The starting design was a 114-residue nanobody (VHH) that sat against a largely helical surface of its target, a DUF1878 family protein from Bacillaceae. Nothing here was measured; all structures and outcomes were computed.

Target sequence: MEKLKVNAMEGNSSMDEFIGRIEKIEYYQTLLLKMVEEDHMPFYQMVIKEQLSKEDVDEILSICEKLSIKLEEQKAEGLLVFTPLLIEFSKTIQFKMNVKDTVTAMLKQQMYTPLMEEFMKLLK

Starting nanobody: DVQLQESGGGLVQAGGSLRLSCAASGSTSGINGMGWWRQAPGKEREFVARINWIGSTKLADSVKGRFTISIDSAENTLALQMNRLKPEDTAVYYCFAAANRLYWGQGTQVTVSS

Modelled complex:
């Protein structure tokens, strides 16, 4: 006497499967982050830990590029203090990440170094 | 240090296309992103497009849908495909590389005639 196997039709929510996949990806992300030394690429680690979007990162990079151009121009004009550039930077990022931590992380990662060095002078 | 060499500028009629290229040489391993800024006479430099080290791209609103940025990692060459050009796109286009600092090319003139 052969038993018929009942074909189970998938009746569960595809939303639950999708959520489970996202949770697995987030778990793997956490594990990968723990495998990285704390001072390795600290700006990118902050982006991950603060859960910044691509758009957030693009905005931060855009302001750094703009202000680096202004810094080069102002230095060529003989200016020595760049408080207005830091104010502009801070207004852009203050609701995304801590300003001093961001400058510190970018310096350690060697990003926009002339600009971040001037900012660090003002934040000390 | 990074050296950047632009090419591909020139004169084109409105509605036409141009492809700019930028070859990077020197200490290129530290580059976090590359892109283009432009400057029209009497105006400040204006962002055009960027591609970062993970391949994420951003374009200025004024060029979205018309310009495409890409990088050939085998040749270490950045490209800007410019379609449906308008007279307001007339400018000197500067390639940049973002690394420990910003590096700039010498610029290439793009002129769009009506």
């Amino acid at each position: 006497m052969e038993k018929l196997k009942v074909n189970a039709m998938e009746g569960n929510s595809s939303m639950d499967e999708f959520i489970g996949r996202i949770e697995k990806i987030e778990y793997y992300q956490t594990l990968l982050l723990k495998m990285v030394e704390e001072d390795h690429m600290p700006f990118y680690q902050m982006v991950i830990k603060e859960q910044l979007s691509k758009e957030d990162v693009d905005e931060i990079l855009s302001i750094c590029e703009k202000l680096s151009i202004k810094l080069e121009e102002q230095k060529a004009e003989g200016l020595l203090v760049f408080t207005p550039l830091l104010i502009e930077f801070s207004k852009t990022i203050q609701f995304k990440m801590n300003v001093k931590d961001t400058v510190t992380a970018m310096l350690k990662q060697q990003m926009y170094t002339p600009l971040m060095e001037e900012f660090m002078k003002l934040l000390k | 240090d990074v050296q950047l060499q632009e090419s591909g500028g020139g004169l084109v009629q409105a509605g036409g296309s141009l492809r700019l290229s930028c070859a990077a040489s020197g200490s290129t391993s530290g580059i976090n992103g590359m892109g283009w800024w432009r400057q029209a006479p009497g105006k400040e430099r204006e962002f055009v497009a960027r591609i970062n080290w993970i391949g994420s791209t951003k374009l200025a609103d004024s060029v979205k849908g018309r310009f495409t940025i890409s990088i050939d990692s085998a040749e270490n060459t950045l490209a800007l495909q410019m379609n449906r050009l308008k007279p307001e796109d007339t400018a000197v286009y500067y390639c940049f590389a973002a690394a420990n600092r910003l590096y700039w090319g010498q610029g290439t003139q793009v002129t769009v005639s009506s």

Residues are numbered sequentially along each chain, not by an antibody scheme. In the binder's CDR2, R50 formed salt bridges with target D58 and E65, while W53 lay against target Y44. CDR3 reached from the target helix carrying E65 and S68 to target Y112, T113 and P114. The binder's framework residues W37 and W104 both rested on target I69. Each mutant was made by swapping residues in the parent sequence, the best binder up to that point.

The first mutant combined R50I and F96N. Besides its salt bridges, R50 had hydrogen-bonded to target S62 and the D58 backbone, and F96 had lain against target E65. The mutant was predicted to bind more weakly than the parent sequence. It could not be placed reliably on the target. Losing a positive charge between acidic residues was a plausible cause, although the lost aromatic ring may also have mattered.

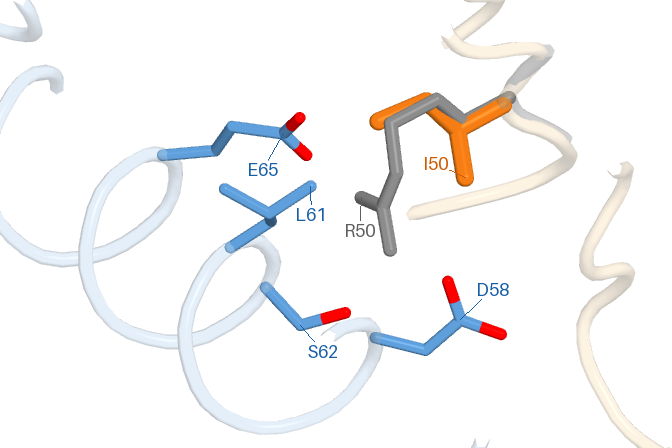
R50I laid onto the parent's pose, with the old side chain in gray, the new one in orange and target D58, L61, S62 and E65 in blue. In every panel, a dashed line is a polar contact in that particular model; the text counts only contacts that most of the models share.

The swap R101K replaced a CDR3 arginine that leaned on target P114. Its computed affinity came out about even with that of the parent sequence, which was retained. Lysine kept the P114 contact, suggesting that either long side chain could supply it. At target D58, binder N52 gained a hydrogen bond and binder K58 lost contact.

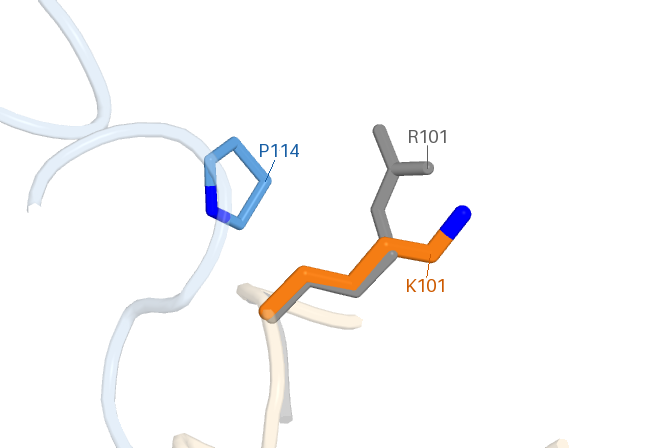
R101K beside target P114.

R50Y and S56E together altered CDR2, where R50 had bridged target D58 and E65, and S56 had only grazed target K54. The change seemed to hurt predicted binding. No dependable binding geometry emerged. Removing a positive charge while adding a negative one probably suited this acidic surface poorly.

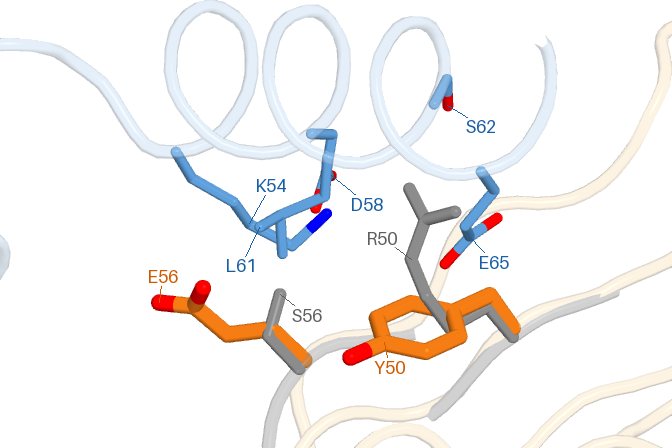
R50Y and S56E laid onto the parent's pose, near target K54, D58, L61, S62 and E65.

The next mutant paired R50G, at the same salt-bridging position, with L102Y, at a CDR3 leucine that touched target E65, S68 and Y112. The pair amounted to a downgrade in modelled binding. Its position on the target was uncertain. Glycine could replace none of the arginine's side-chain interactions, and tyrosine may have been too bulky for the leucine's place.

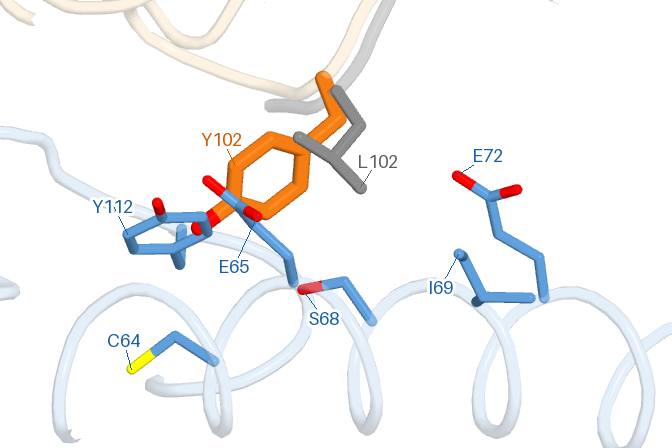
L102Y laid onto the parent's pose, near target E65, S68, I69, E72 and Y112.

R50L was then combined with N100F. R50 had engaged target D58, S62 and E65, while N100 had hydrogen-bonded through its backbone to target T113. The predicted effect on binding, judged against the parent sequence, was a reduction. New contacts could not be assigned. Leucine cannot form salt bridges, which may have explained the loss, but the share due to N100F was unknown.

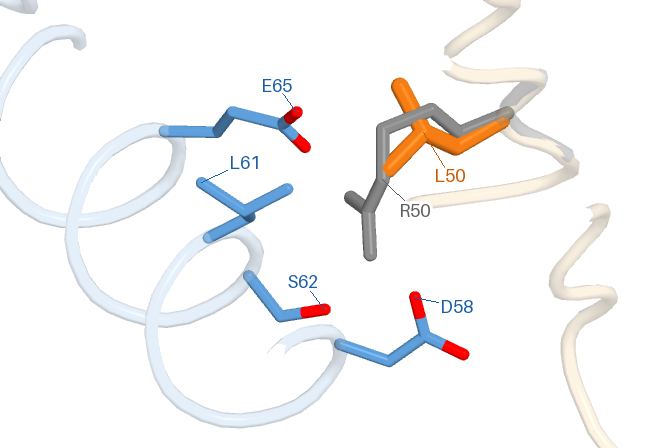
R50L laid onto the parent's pose, among target D58, L61, S62 and E65.

In the T57S and F96P mutant, the original threonine had made a backbone hydrogen bond to target K54, and the phenylalanine had contacted target E65. This mutant was expected to bind more weakly than the parent sequence. The model found no convincing placement. Proline removed the ring and may have distorted the strand leading into CDR3, though the milder T57S swap was not tested separately.

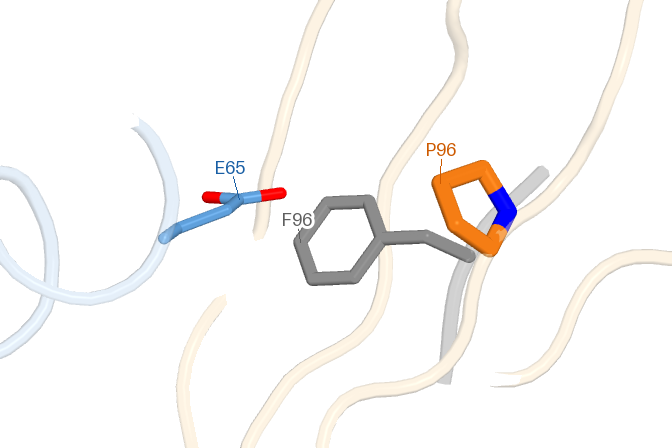
F96P beside target E65.

L102F alone replaced the leucine lying against target E65, S68 and Y112. Its computed affinity came out behind that of the parent sequence. With no trustworthy arrangement to inspect, the cause was unclear, but a rigid aromatic ring may have fitted poorly against the target helix.

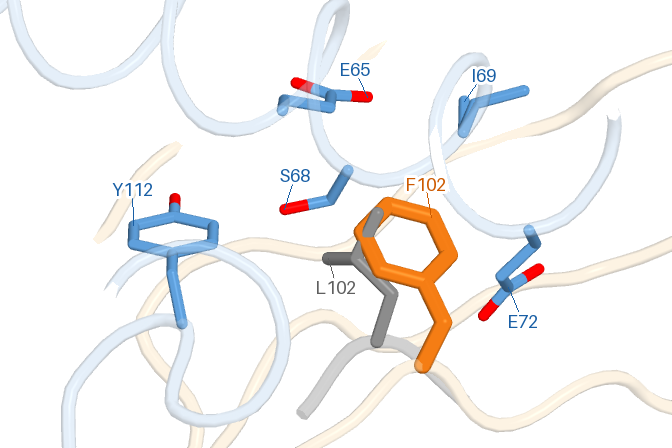
L102F near target E65, S68, I69, E72 and Y112.

Another mutant changed the same leucine by L102I and added T28I, at a CDR1 position with no stable target contact. The swaps seemed to help predicted binding, and both entered the parent sequence. I28 still made no lasting contact, and I102 kept only the contact with target S68. Elsewhere, binder N52 and S56 gained hydrogen bonds to target D58, and N52 met target L61. Binder R50 lost its bond to the target D58 backbone and its packing against E65, while binder K58 left target D58. The branched isoleucine may have let the binder settle differently, but neither swap could be credited alone.

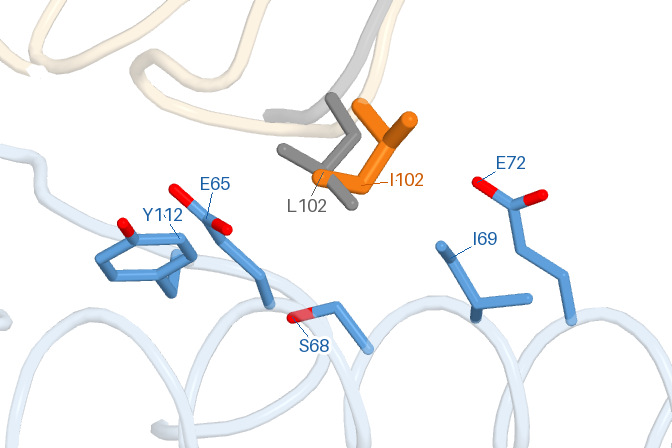
L102I near target E65, S68, I69, E72 and Y112.

A98L and I102H followed in CDR3, where A98 had nestled against target E65 and Y112, and I102 against target S68. They amounted to a large downgrade in modelled binding. The mutant had no well-defined place on the target. Leucine may have overfilled the alanine's space, and histidine put a polar ring where aliphatic side chains had been accommodated.

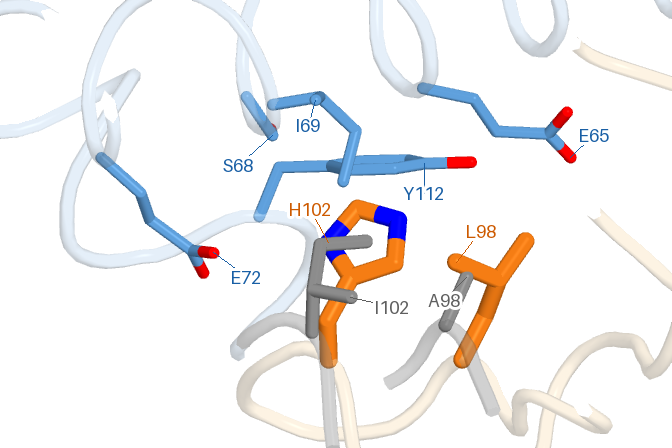
I102H and A98L with target E65, S68, I69, E72 and Y112.

I54L was paired with A98R. Binder I54 had touched target K54, and A98 had again started against target E65 and Y112. The predicted effect on binding was a large reduction. No reliable contacts could be read. Although arginine could in principle pair with target E65, the result was consistent with too little room at position 98; a contribution from I54L remained possible.

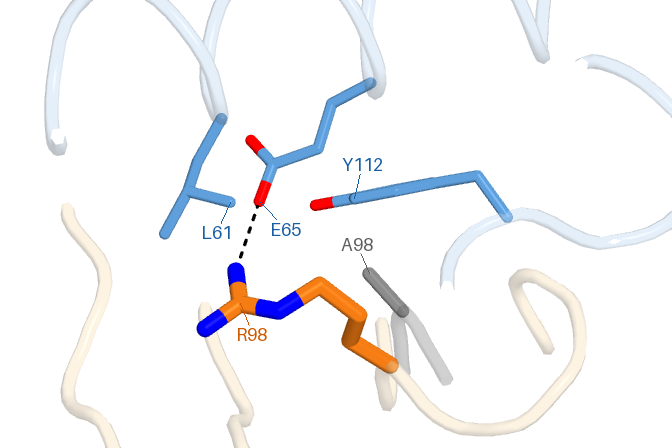
A98R near target L61, E65 and Y112.

The next mutant carried N32F and W53F. In CDR1, N32 had only brushed target Y44, M111 and Y112, while W53 in CDR2 had rested on Y44. The mutant was predicted to bind more strongly and became the parent sequence. F32 pressed against target L61, M111 and Y112, F53 had no stable contact, and binder I102 gained contact with target E65. Covering a hydrophobic patch with F32 was the likeliest explanation, although the swaps were not separated.

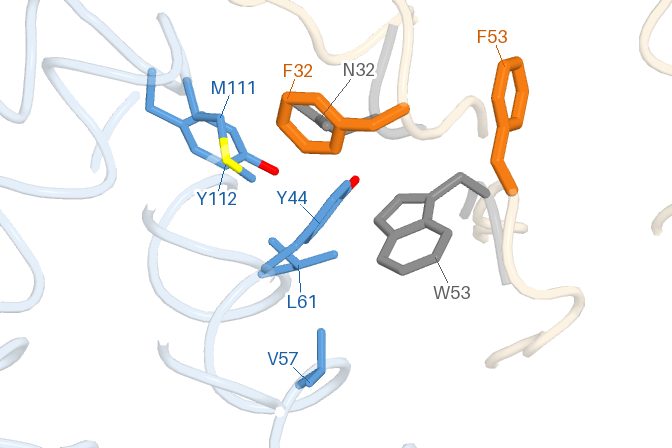
N32F and W53F with target Y44, V57, L61, M111 and Y112.

F32Y added a hydroxyl to the ring that met target L61, M111 and Y112. Its computed affinity came out far behind that of the parent sequence. Y32 retained M111 and Y112 but lost L61. Binder A98 also lost contact with target Y112, and binder A99 lost its backbone hydrogen bond to that residue. The hydroxyl was probably hard to accommodate in the nonpolar patch and may have displaced the neighbouring CDR3.

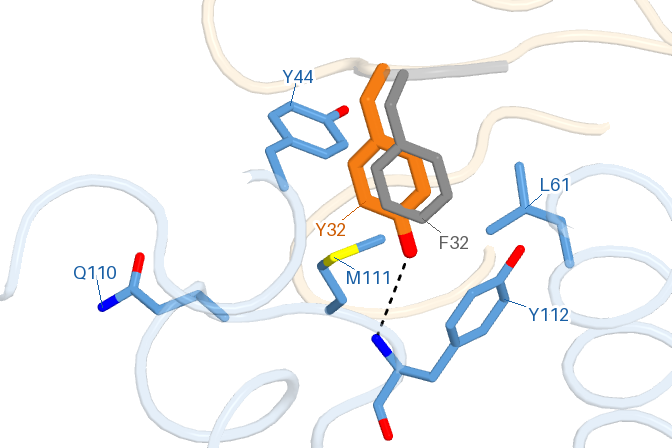
F32Y among target Y44, L61, Q110, M111 and Y112.

F32R and S56N changed the same phenylalanine together with the serine that hydrogen-bonded to target D58. The change seemed to hurt predicted binding badly. The complex could not be modelled with confidence. A charge in the hydrophobic patch was a likely cost, and asparagine may have disturbed the bond to D58.

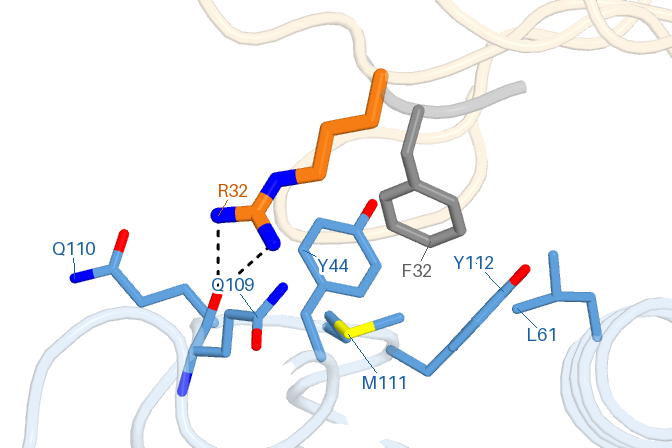
F32R among target Y44, L61, Q109, Q110, M111 and Y112.

F32M was combined with A99V. F32 had covered target L61, M111 and Y112, and A99 had bonded backbone to backbone with Y112. The pair was roughly neutral for modelled binding and was not carried forward. M32 touched target M111 and Y112, whereas V99 only skimmed target Q110 and Y112. Binder F53 reached target L61 and binder I54 reached target D58, but binder I102 lost target E65 and Y112. Nonpolar methionine apparently served in the patch, with gains and losses elsewhere perhaps cancelling.

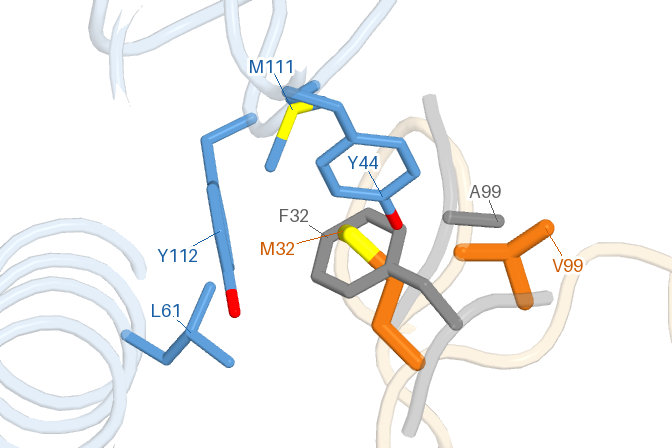
F32M and A99V with target Y44, L61, M111 and Y112.

R50Y was next paired with A99S. R50 had still formed salt bridges with target D58 and E65 and a hydrogen bond to S62, while A99 had bonded to the target Y112 backbone. The predicted effect on binding, relative to the parent sequence, was a large reduction. No credible placement was found. As in the earlier R50 mutants, loss of charge pairing was a plausible reason, though A99S may have added to it.

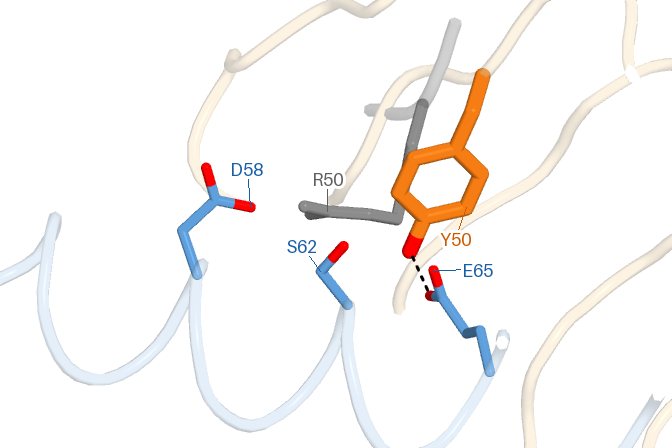
R50Y near target D58, S62 and E65.

F96Y added a hydroxyl to the CDR3 ring lying against target E65. The mutant was expected to bind more strongly than the parent sequence, and the swap was kept. Y96 preserved the packing and gained a hydrogen bond to E65. The hydroxyl probably helped because it had a polar partner here, whereas at position 32 it had faced a largely nonpolar patch.

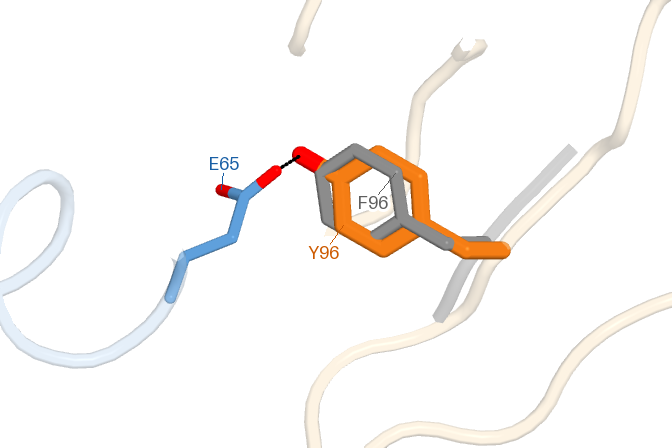
F96Y beside target E65.

The best design overall carried T28I, N32F, W53F, F96Y and L102I. It was predicted to bind far better than the starting design, with moderate confidence in the modelled interface.

Final nanobody: DVQLQESGGGLVQAGGSLRLSCAASGSISGIFGMGWWRQAPGKEREFVARINFIGSTKLADSVKGRFTISIDSAENTLALQMNRLKPEDTAVYYCYAAANRIYWGQGTQVTVSS

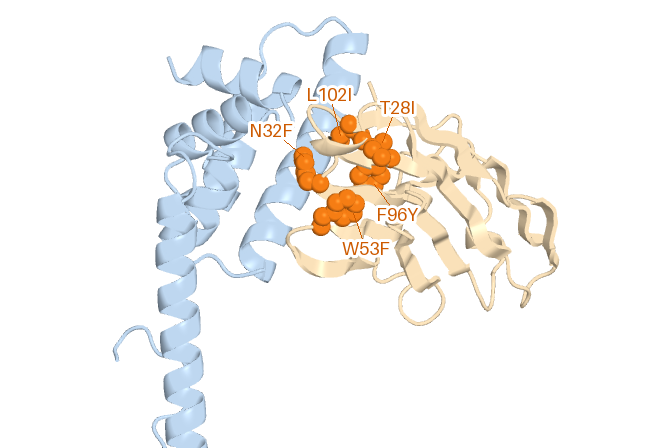
The whole final complex, with the target in pale blue, the binder in pale orange and the side chains that differ from the start as orange spheres.

Taken together, the predictions favored a binder that met the target's acidic helix with a positive charge and hydrogen-bond donors. In the final model, binder R50 formed a salt bridge with target E65 and bonded to target S62, binder Y96 and W37 bonded to E65, and binder N52 and S56 bonded to target D58. Beside this polar region, the predictions favored a nonpolar side chain at binder position 32, phenylalanine or possibly methionine, over the target patch of L61, M111 and Y112. They also favored a small residue at binder position 98 and an aliphatic one at 102, while 101 accepted arginine or lysine. The backbone of binder A99 and N100 held the target stretch from Q110 to T113, binder I54 covered target Y44, V57 and L61, and the framework tryptophans covered target I69.

The clearest things to avoid, each predicted from a single swap, were tyrosine at binder position 32 and phenylalanine at 102. Paired swaps gave less direct evidence against replacing R50, placing a charge at 32, removing the ring at 96, enlarging A98 or putting other rings at 102.